# Editing a nanobody against BssR

Target, the biofilm formation regulator BssR from Enterobacteriaceae: MHELRDEALLLQRLGEMHRTLFSTLQICRACGQLSMAESERLRDALFALSAQFRLPGEGVPEQEIVLCQNAAQALSHAALCLMSGPHDCPQWCSVDARKLAACVDELGNVHNALEQASTVTPLD

Starting nanobody: QVQLQESGGGLVQPGGSLRLSCAASGDTFSISNMGWYRQSPGKQRELVATIAHGDLTLHVYSVKGRFTISRENAKNAWYLQMNSLKPEDTGVYYCHALLRSMRESWGQGTQVTVSS

Folding the sequences together gives this model.
């Protein structure tokens, strides 16, 4: 039996991840470095969520399928951004703040798009 | 609206410890990410640590290993445990919440002074 998505939970997780990357960007702008361990946990969480958006969605409209693929891609781009740049110290990694800012924007855009598509049939 | 109240600041000797607490009230359901900022004299307010869903934490490298952010969701509270304090840690520490709307909420600040 294939794992099926909980669409509302995935949208919630996407928003949380967008906000988390926004906070991460503030750290990168302040000091340009992340703890290797913290960056690895965040990268792993980004890839895991990306994989969930690629799972089959039962009854998901065609437009939302494309948006989910875009979200999965945006999450993977952000995860790869956190793997960028060698570092002098194995405990710290260097993150390109400009690339991360673009990833934050991309995640915000896909989150907004999915949120709008979801509210076309709202639960009042 | 979300209201944030800090506590736990004070005067401490170098090498000492303090634990800052933040209590949130009001529309606490809207809080997504929790954090701590600090402002040293003559400098801009800077992020110190943040905690997100799944207990994903981030600390600036200057405090990593000495400071630890944590939270108690049942109490709508989060904490900053500060160990091995140094004079350069002196400043005003602000409780911070990033809301689901992307708006930010701030506490009033609590003074931390690390001095002989």

The site on BssR is mostly helical, running from Glu16 to Cys31 and from Glu38 to Ala45, with strand residues Gln33, Ser35 and Trp92 alongside. The binder meets it with all three CDR loops and part of its framework. Residues are numbered sequentially along each chain, not by an antibody scheme. All structures and binding effects here are computed predictions, not experimental measurements.

Each mutant is made from and compared with the current lead, initially the starting nanobody.

1. Is H53P expected to raise or lower affinity? It is expected to raise it, and this mutant becomes the current lead. In the binder's CDR2, proline rests against target Glu16 just as histidine does. The contacts do not explain the gain, though proline may steady the loop.

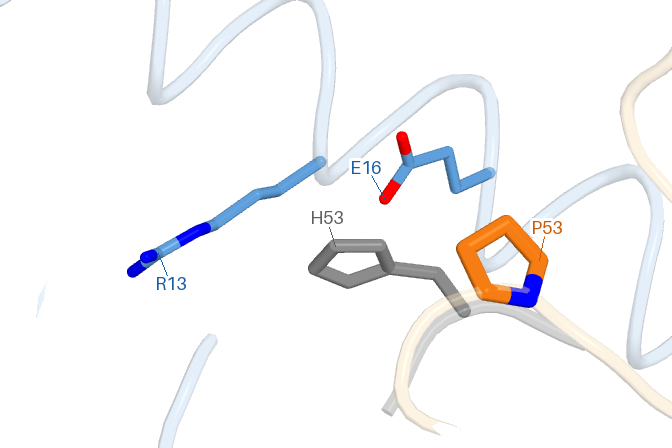
H53P near target Arg13 and Glu16, with the old side chain gray, the new one orange and target residues blue. Each close-up shows one of several predicted models, with close polar atoms joined by dashes; the text counts only contacts that most of the models share.

2. Give a verdict on N33Y: tighter, looser or the same binding? Much looser, by prediction. Binder Asn33 in CDR1 lies against target Arg19 and hydrogen-bonds to target Thr20. With tyrosine, no reliable complex emerges, perhaps because the ring is too bulky for this polar spot.

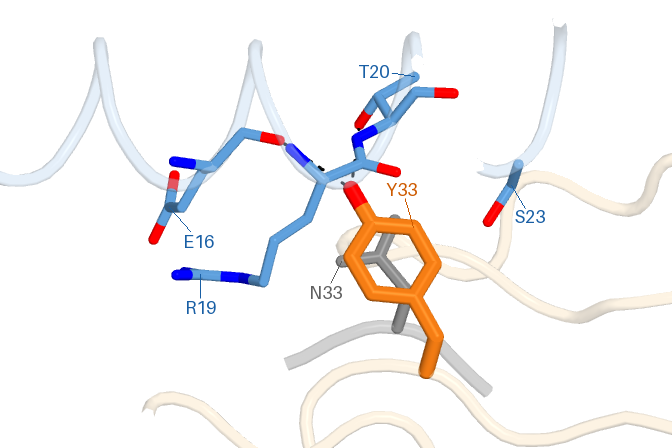
N33Y beside target Glu16, Arg19, Thr20 and Ser23.

3. Could L58Y cost the binder some of its grip? Yes, the predicted grip loosens sharply. Binder Leu58 in CDR2 nestles against target Thr24 and Ile27, whereas the mutant cannot be placed with confidence. A larger, hydroxyl-tipped ring probably fits this helix face poorly.

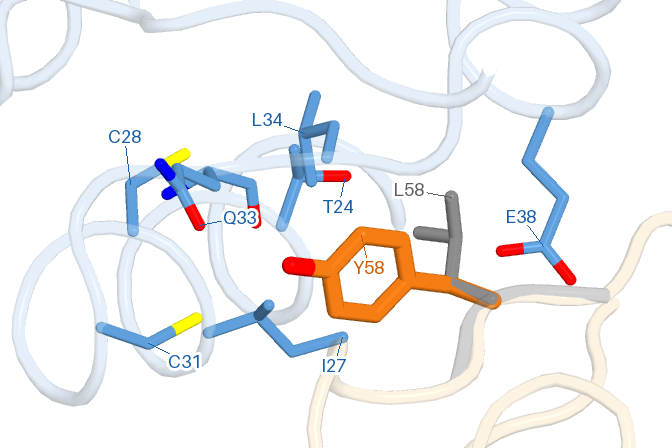
L58Y laid onto the earlier design's pose, near target Thr24, Ile27, Cys31 and Glu38.

4. Should S32N+A52Q+D55Y enhance or reduce affinity? A large reduction is expected. In the current lead, Ser32 hydrogen-bonds to target Arg19, Ala52 touches target Thr20, and Asp55 has no steady partner. The mutant's binding position is uncertain. Glutamine may crowd target Thr20, but no single edit can be blamed.

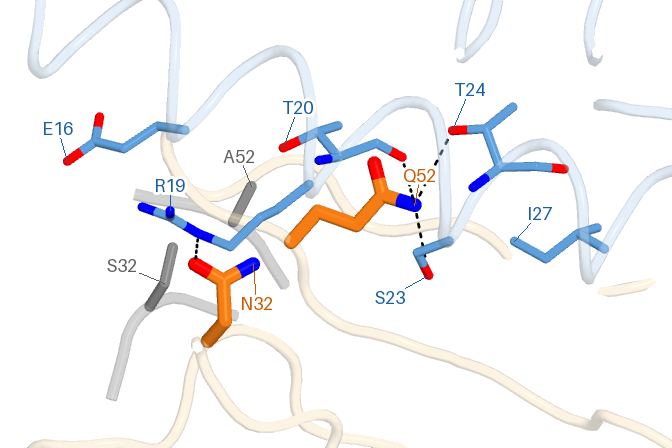
A52Q and S32N near target Arg19, Thr20 and Ser23.

5. Is binding tighter, looser or the same with L56P+L58I? Far looser, as modelled. Binder Leu56 lies against target Arg41 and Leu42, and binder Leu58 against target Thr24 and Ile27. The mutant has no dependable pose. Proline could distort CDR2, or isoleucine's different branching could spoil the fit.

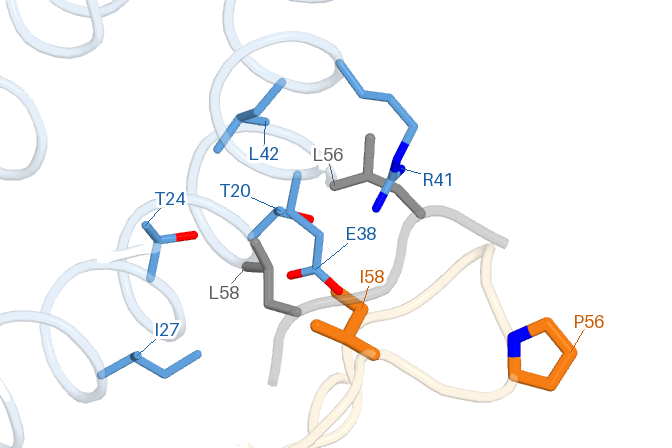
L56P and L58I with target Thr24, Ile27, Arg41 and Leu42.

6. Could A52V+G54L+L56F weaken the binder's hold? No, the predicted hold tightens greatly, and all three CDR2 edits enter the current lead. Binder Val52 stays on target Thr20, while binder Leu54 reaches target Met17 from a position where glycine has no steady contact. Binder Phe56 keeps target Leu42 but not Arg41. Elsewhere, binder Asn33 trades its hydrogen bond to target Thr20 for bonds to target Ser23 and the Arg19 backbone. Target Glu38 loses a hydrogen bond from binder His59 and packing from binder Lys64, and binder Arg100 nears the like charge of target Arg19. Fuller hydrophobic coverage plausibly outweighs these costs, though this mutant cannot apportion the credit.

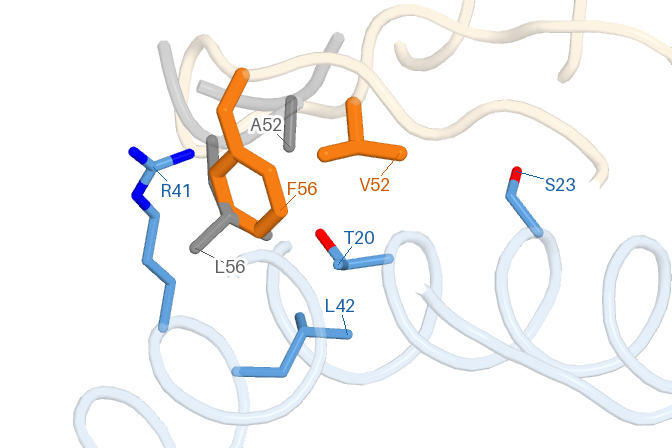
A52V and L56F with target Thr20, Ser23, Arg41 and Leu42.

7. Is V52I expected to raise or lower affinity? It is expected to lower it, so the binder keeps Val52. Both side chains sit against target Thr20. The unchanged contact leaves the cause open, but there may be little room for an extra carbon.

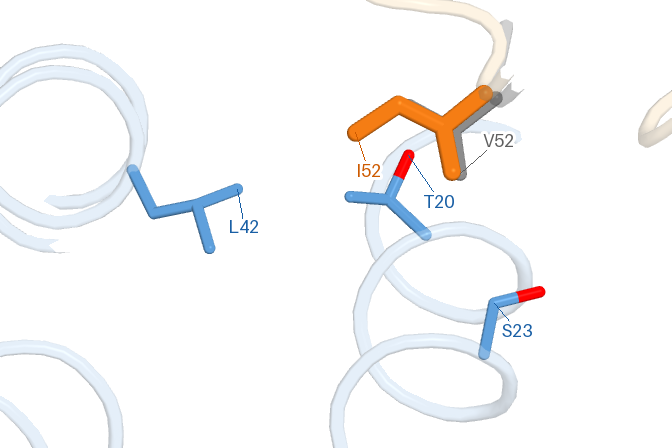
V52I beside target Thr20, Ser23 and Leu42.

8. What is the verdict on N33T+L54I: tighter, looser or the same? Predicted binding is looser. Binder Thr33 only grazes target Arg19 and Ser23, where asparagine makes hydrogen bonds. Binder Ile54 keeps target Met17 and adds target Thr20. Binder Arg100 gains a backbone hydrogen bond to target Arg19, but binder Leu58 and Glu104 leave target Ile27 and Phe22, respectively. Losing asparagine's bonds is a plausible cause, though it is not isolated.

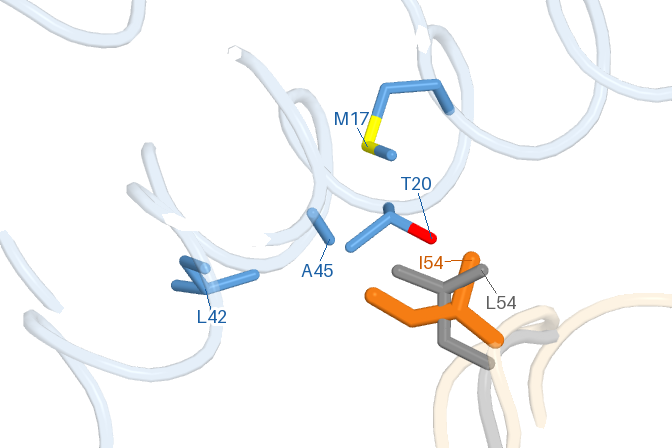
L54I near target Met17, Thr20, Leu42 and Ala45.

9. Could M34A cost the binder some grip? No, the computed grip stays about the same, and the edit is not kept. Neither side chain at this CDR1 position steadily contacts BssR. Binder Leu58 picks up target Ser23 without evident benefit.

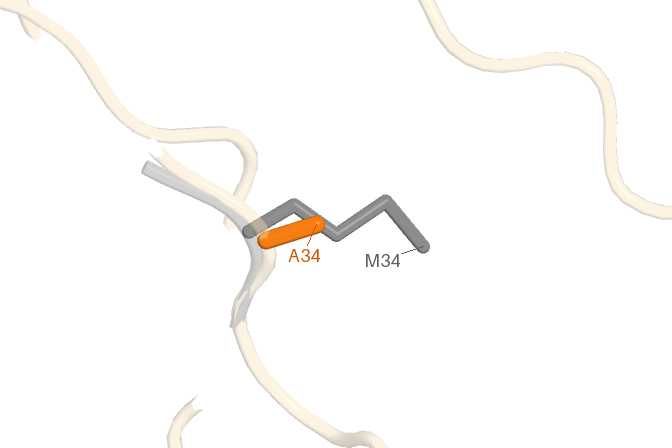
M34A, with no target residue close enough to be drawn.

10. Should L58Y+R100D enhance or reduce affinity? It is expected to reduce it greatly. Binder Leu58 now touches target Thr24, Ile27 and Glu38, while Arg100 in CDR3 leans on target Arg19. Aspartate might relieve the repulsion between the arginines, but the mutant yields no trustworthy complex. L58Y alone does similar harm in mutant 3, so the charge reversal cannot be judged.

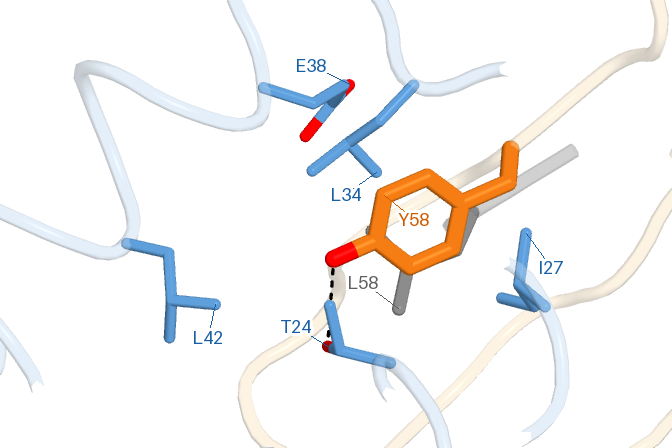
L58Y among target Thr24, Ile27, Leu34, Glu38 and Leu42.

11. Does F56D+E104N make binding tighter, looser or the same? Much looser, in the prediction. Binder Phe56 covers target Leu42, and Glu104 in CDR3 touches target Phe22. After the edits, the binder's placement is unreliable. A charge beside a hydrophobic leucine is a likely problem, although E104N may contribute.

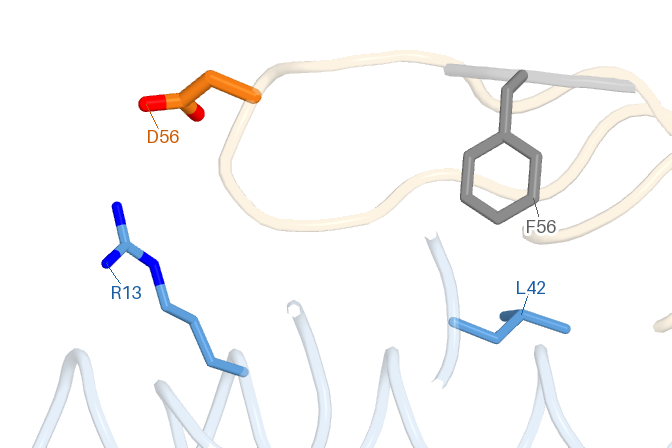
F56D laid onto the earlier design's pose, with target Arg13 and Leu42.

12. Could P53L+R100Y loosen the binder's hold? Yes, the modelled hold is far weaker. Binder Pro53 and Arg100 rest on target Glu16 and Arg19, respectively, and their replacements cannot be located with confidence. Losing proline's restraint on CDR2 may matter, as may the new ring in CDR3.

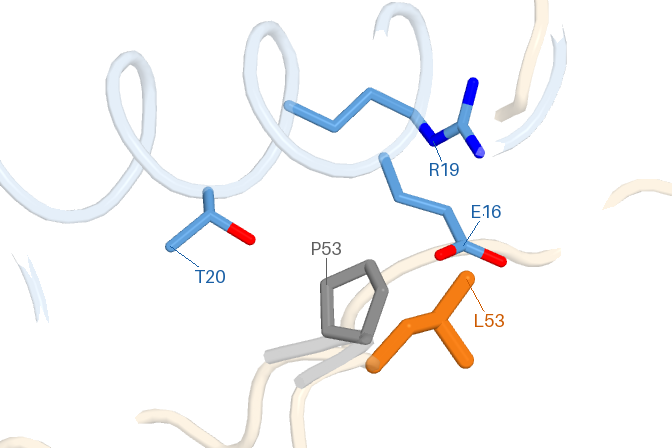
P53L near target Glu16, Arg19 and Thr20.

13. Is F29S+D55G expected to raise or lower affinity? It is expected to raise it, and both edits join the current lead. Neither position, in CDR1 and CDR2 respectively, has a steady target contact before or after. Binder Thr50 gains target Ser23, the charges of binder Arg100 and target Arg19 are no longer close, and binder Glu104 leaves target Phe22. The benefit seems indirect, perhaps arising from loop shape.

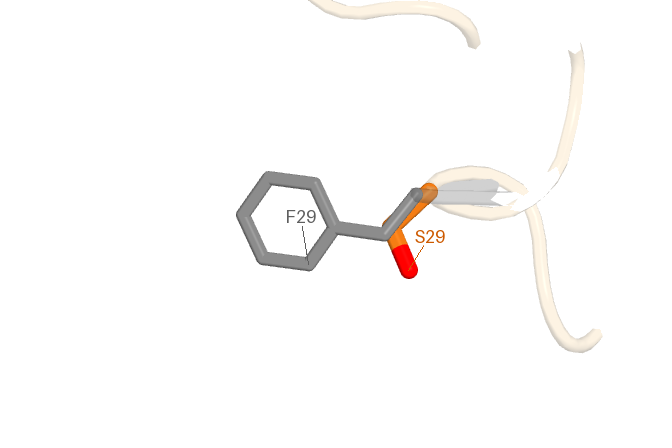
F29S, with no target residue near enough to be drawn.

14. Give a verdict on V52Y+P53H+L54K: tighter, looser or the same? Far looser, as computed. In the current lead, these CDR2 residues surround target Thr20, with Pro53 also on target Glu16 and Leu54 on target Met17. No convincing bound arrangement emerges for the mutant. Added bulk and charge probably disrupt a compact, nonpolar cluster.

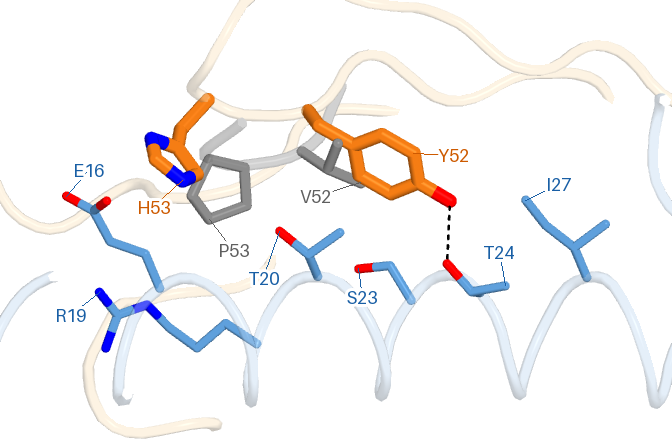
V52Y and P53H near target Glu16, Arg19, Thr20 and Ser23.

15. Could V52A+F56L cost the binder some of its grip? Yes, the predicted loss is large. Binder Ala52 still meets target Thr20, but binder Leu54 no longer does, and binder Leu56 keeps target Leu42 while losing target Arg41. Both edits shrink side chains, so CDR2 may fill the space against BssR less completely.

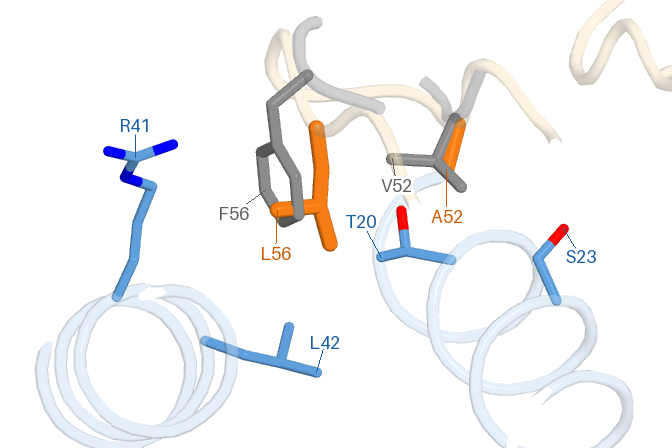
V52A and F56L with target Thr20, Ser23, Arg41 and Leu42.

16. Should F56L alone enhance or reduce affinity? It is expected to do neither, and the current lead keeps Phe56. Leucine touches target Arg41 and Leu42 just as phenylalanine does, so an aromatic ring seems unnecessary. This points to V52A as the source of the loss in mutant 15, at least alongside binder Leu56.

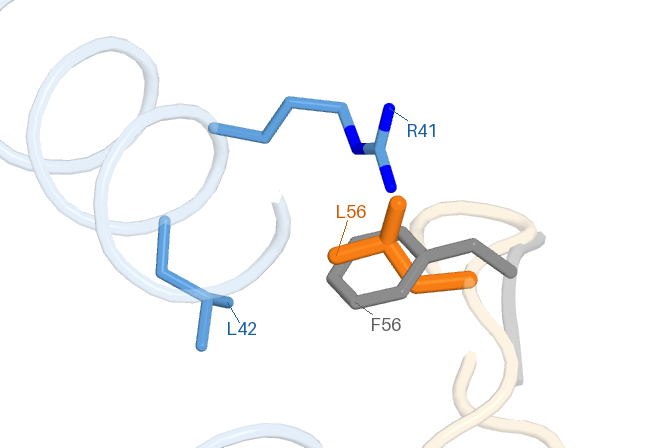
F56L beside target Arg41 and Leu42.

17. Is binding tighter, looser or the same with L98Q+L99S? Much looser, by prediction. In CDR3, Leu98 spans target Arg19 and Phe22, whereas glutamine retains only the latter. Binder residue 99 just brushes target Arg19 either way. Binder Asn33 and Thr50 also lose their packing against target Arg19 and Ser23, respectively. The polar replacements probably remove useful nonpolar cover, though their effects are not separated.

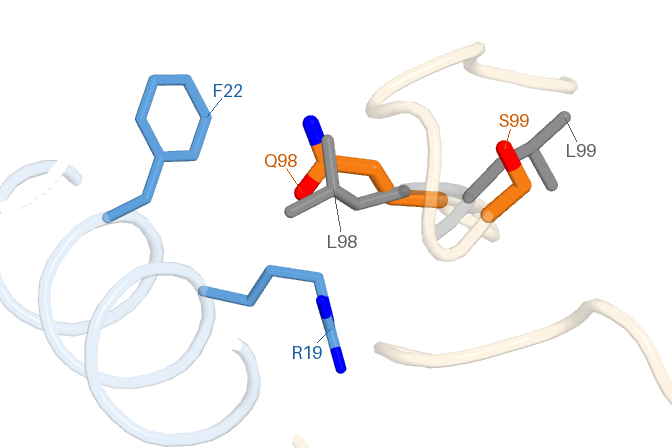
L98Q and L99S with target Arg19 and Phe22.

The best design overall is mutant 13, carrying F29S+A52V+H53P+G54L+D55G+L56F. It is predicted to bind far better than the starting nanobody, and its interface is modelled with confidence.

Its sequence: QVQLQESGGGLVQPGGSLRLSCAASGDTSSISNMGWYRQSPGKQRELVATIVPLGFTLHVYSVKGRFTISRENAKNAWYLQMNSLKPEDTGVYYCHALLRSMRESWGQGTQVTVSS

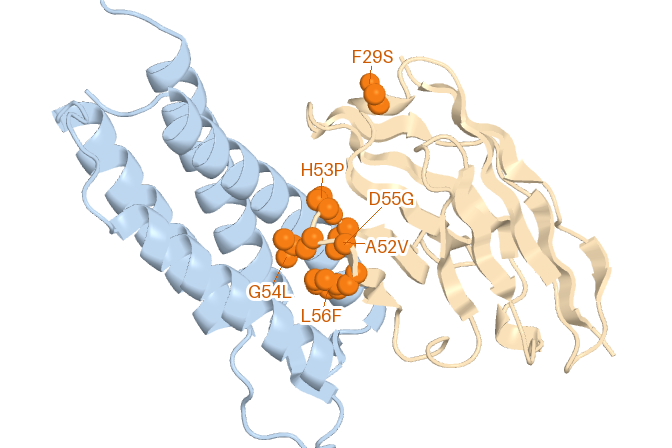
The whole final complex, with BssR pale blue, the binder pale orange and side chains that differ from the start as orange spheres.

The predictions favor a closely fitted, hydrophobic CDR2. Valine suits binder position 52 against target Thr20, where alanine appears too small and isoleucine too large. Proline is favored at 53, beside target Glu16. Leucine at 54 covers target Met17, though its contribution is not isolated. Position 56 accepts phenylalanine or leucine against target Arg41 and Leu42, while 58 favors leucine against target Thr24 and Ile27.

Around target Arg19, Phe22 and Ser23, the favored design pairs hydrogen bonds from binder Ser32 and Asn33 with nonpolar cover from binder Leu98 and Met102. In the framework, Tyr61 meets target Cys31 and Trp92, and Lys64 forms a salt bridge with target Glu38, though no edit tests either.

The predictions argue against tyrosine at binder positions 33 and 58. Less directly, from combined edits, they also discourage bulky residues at 52, charges at 54 or 56, proline at 56, and polar replacements for the CDR3 leucines.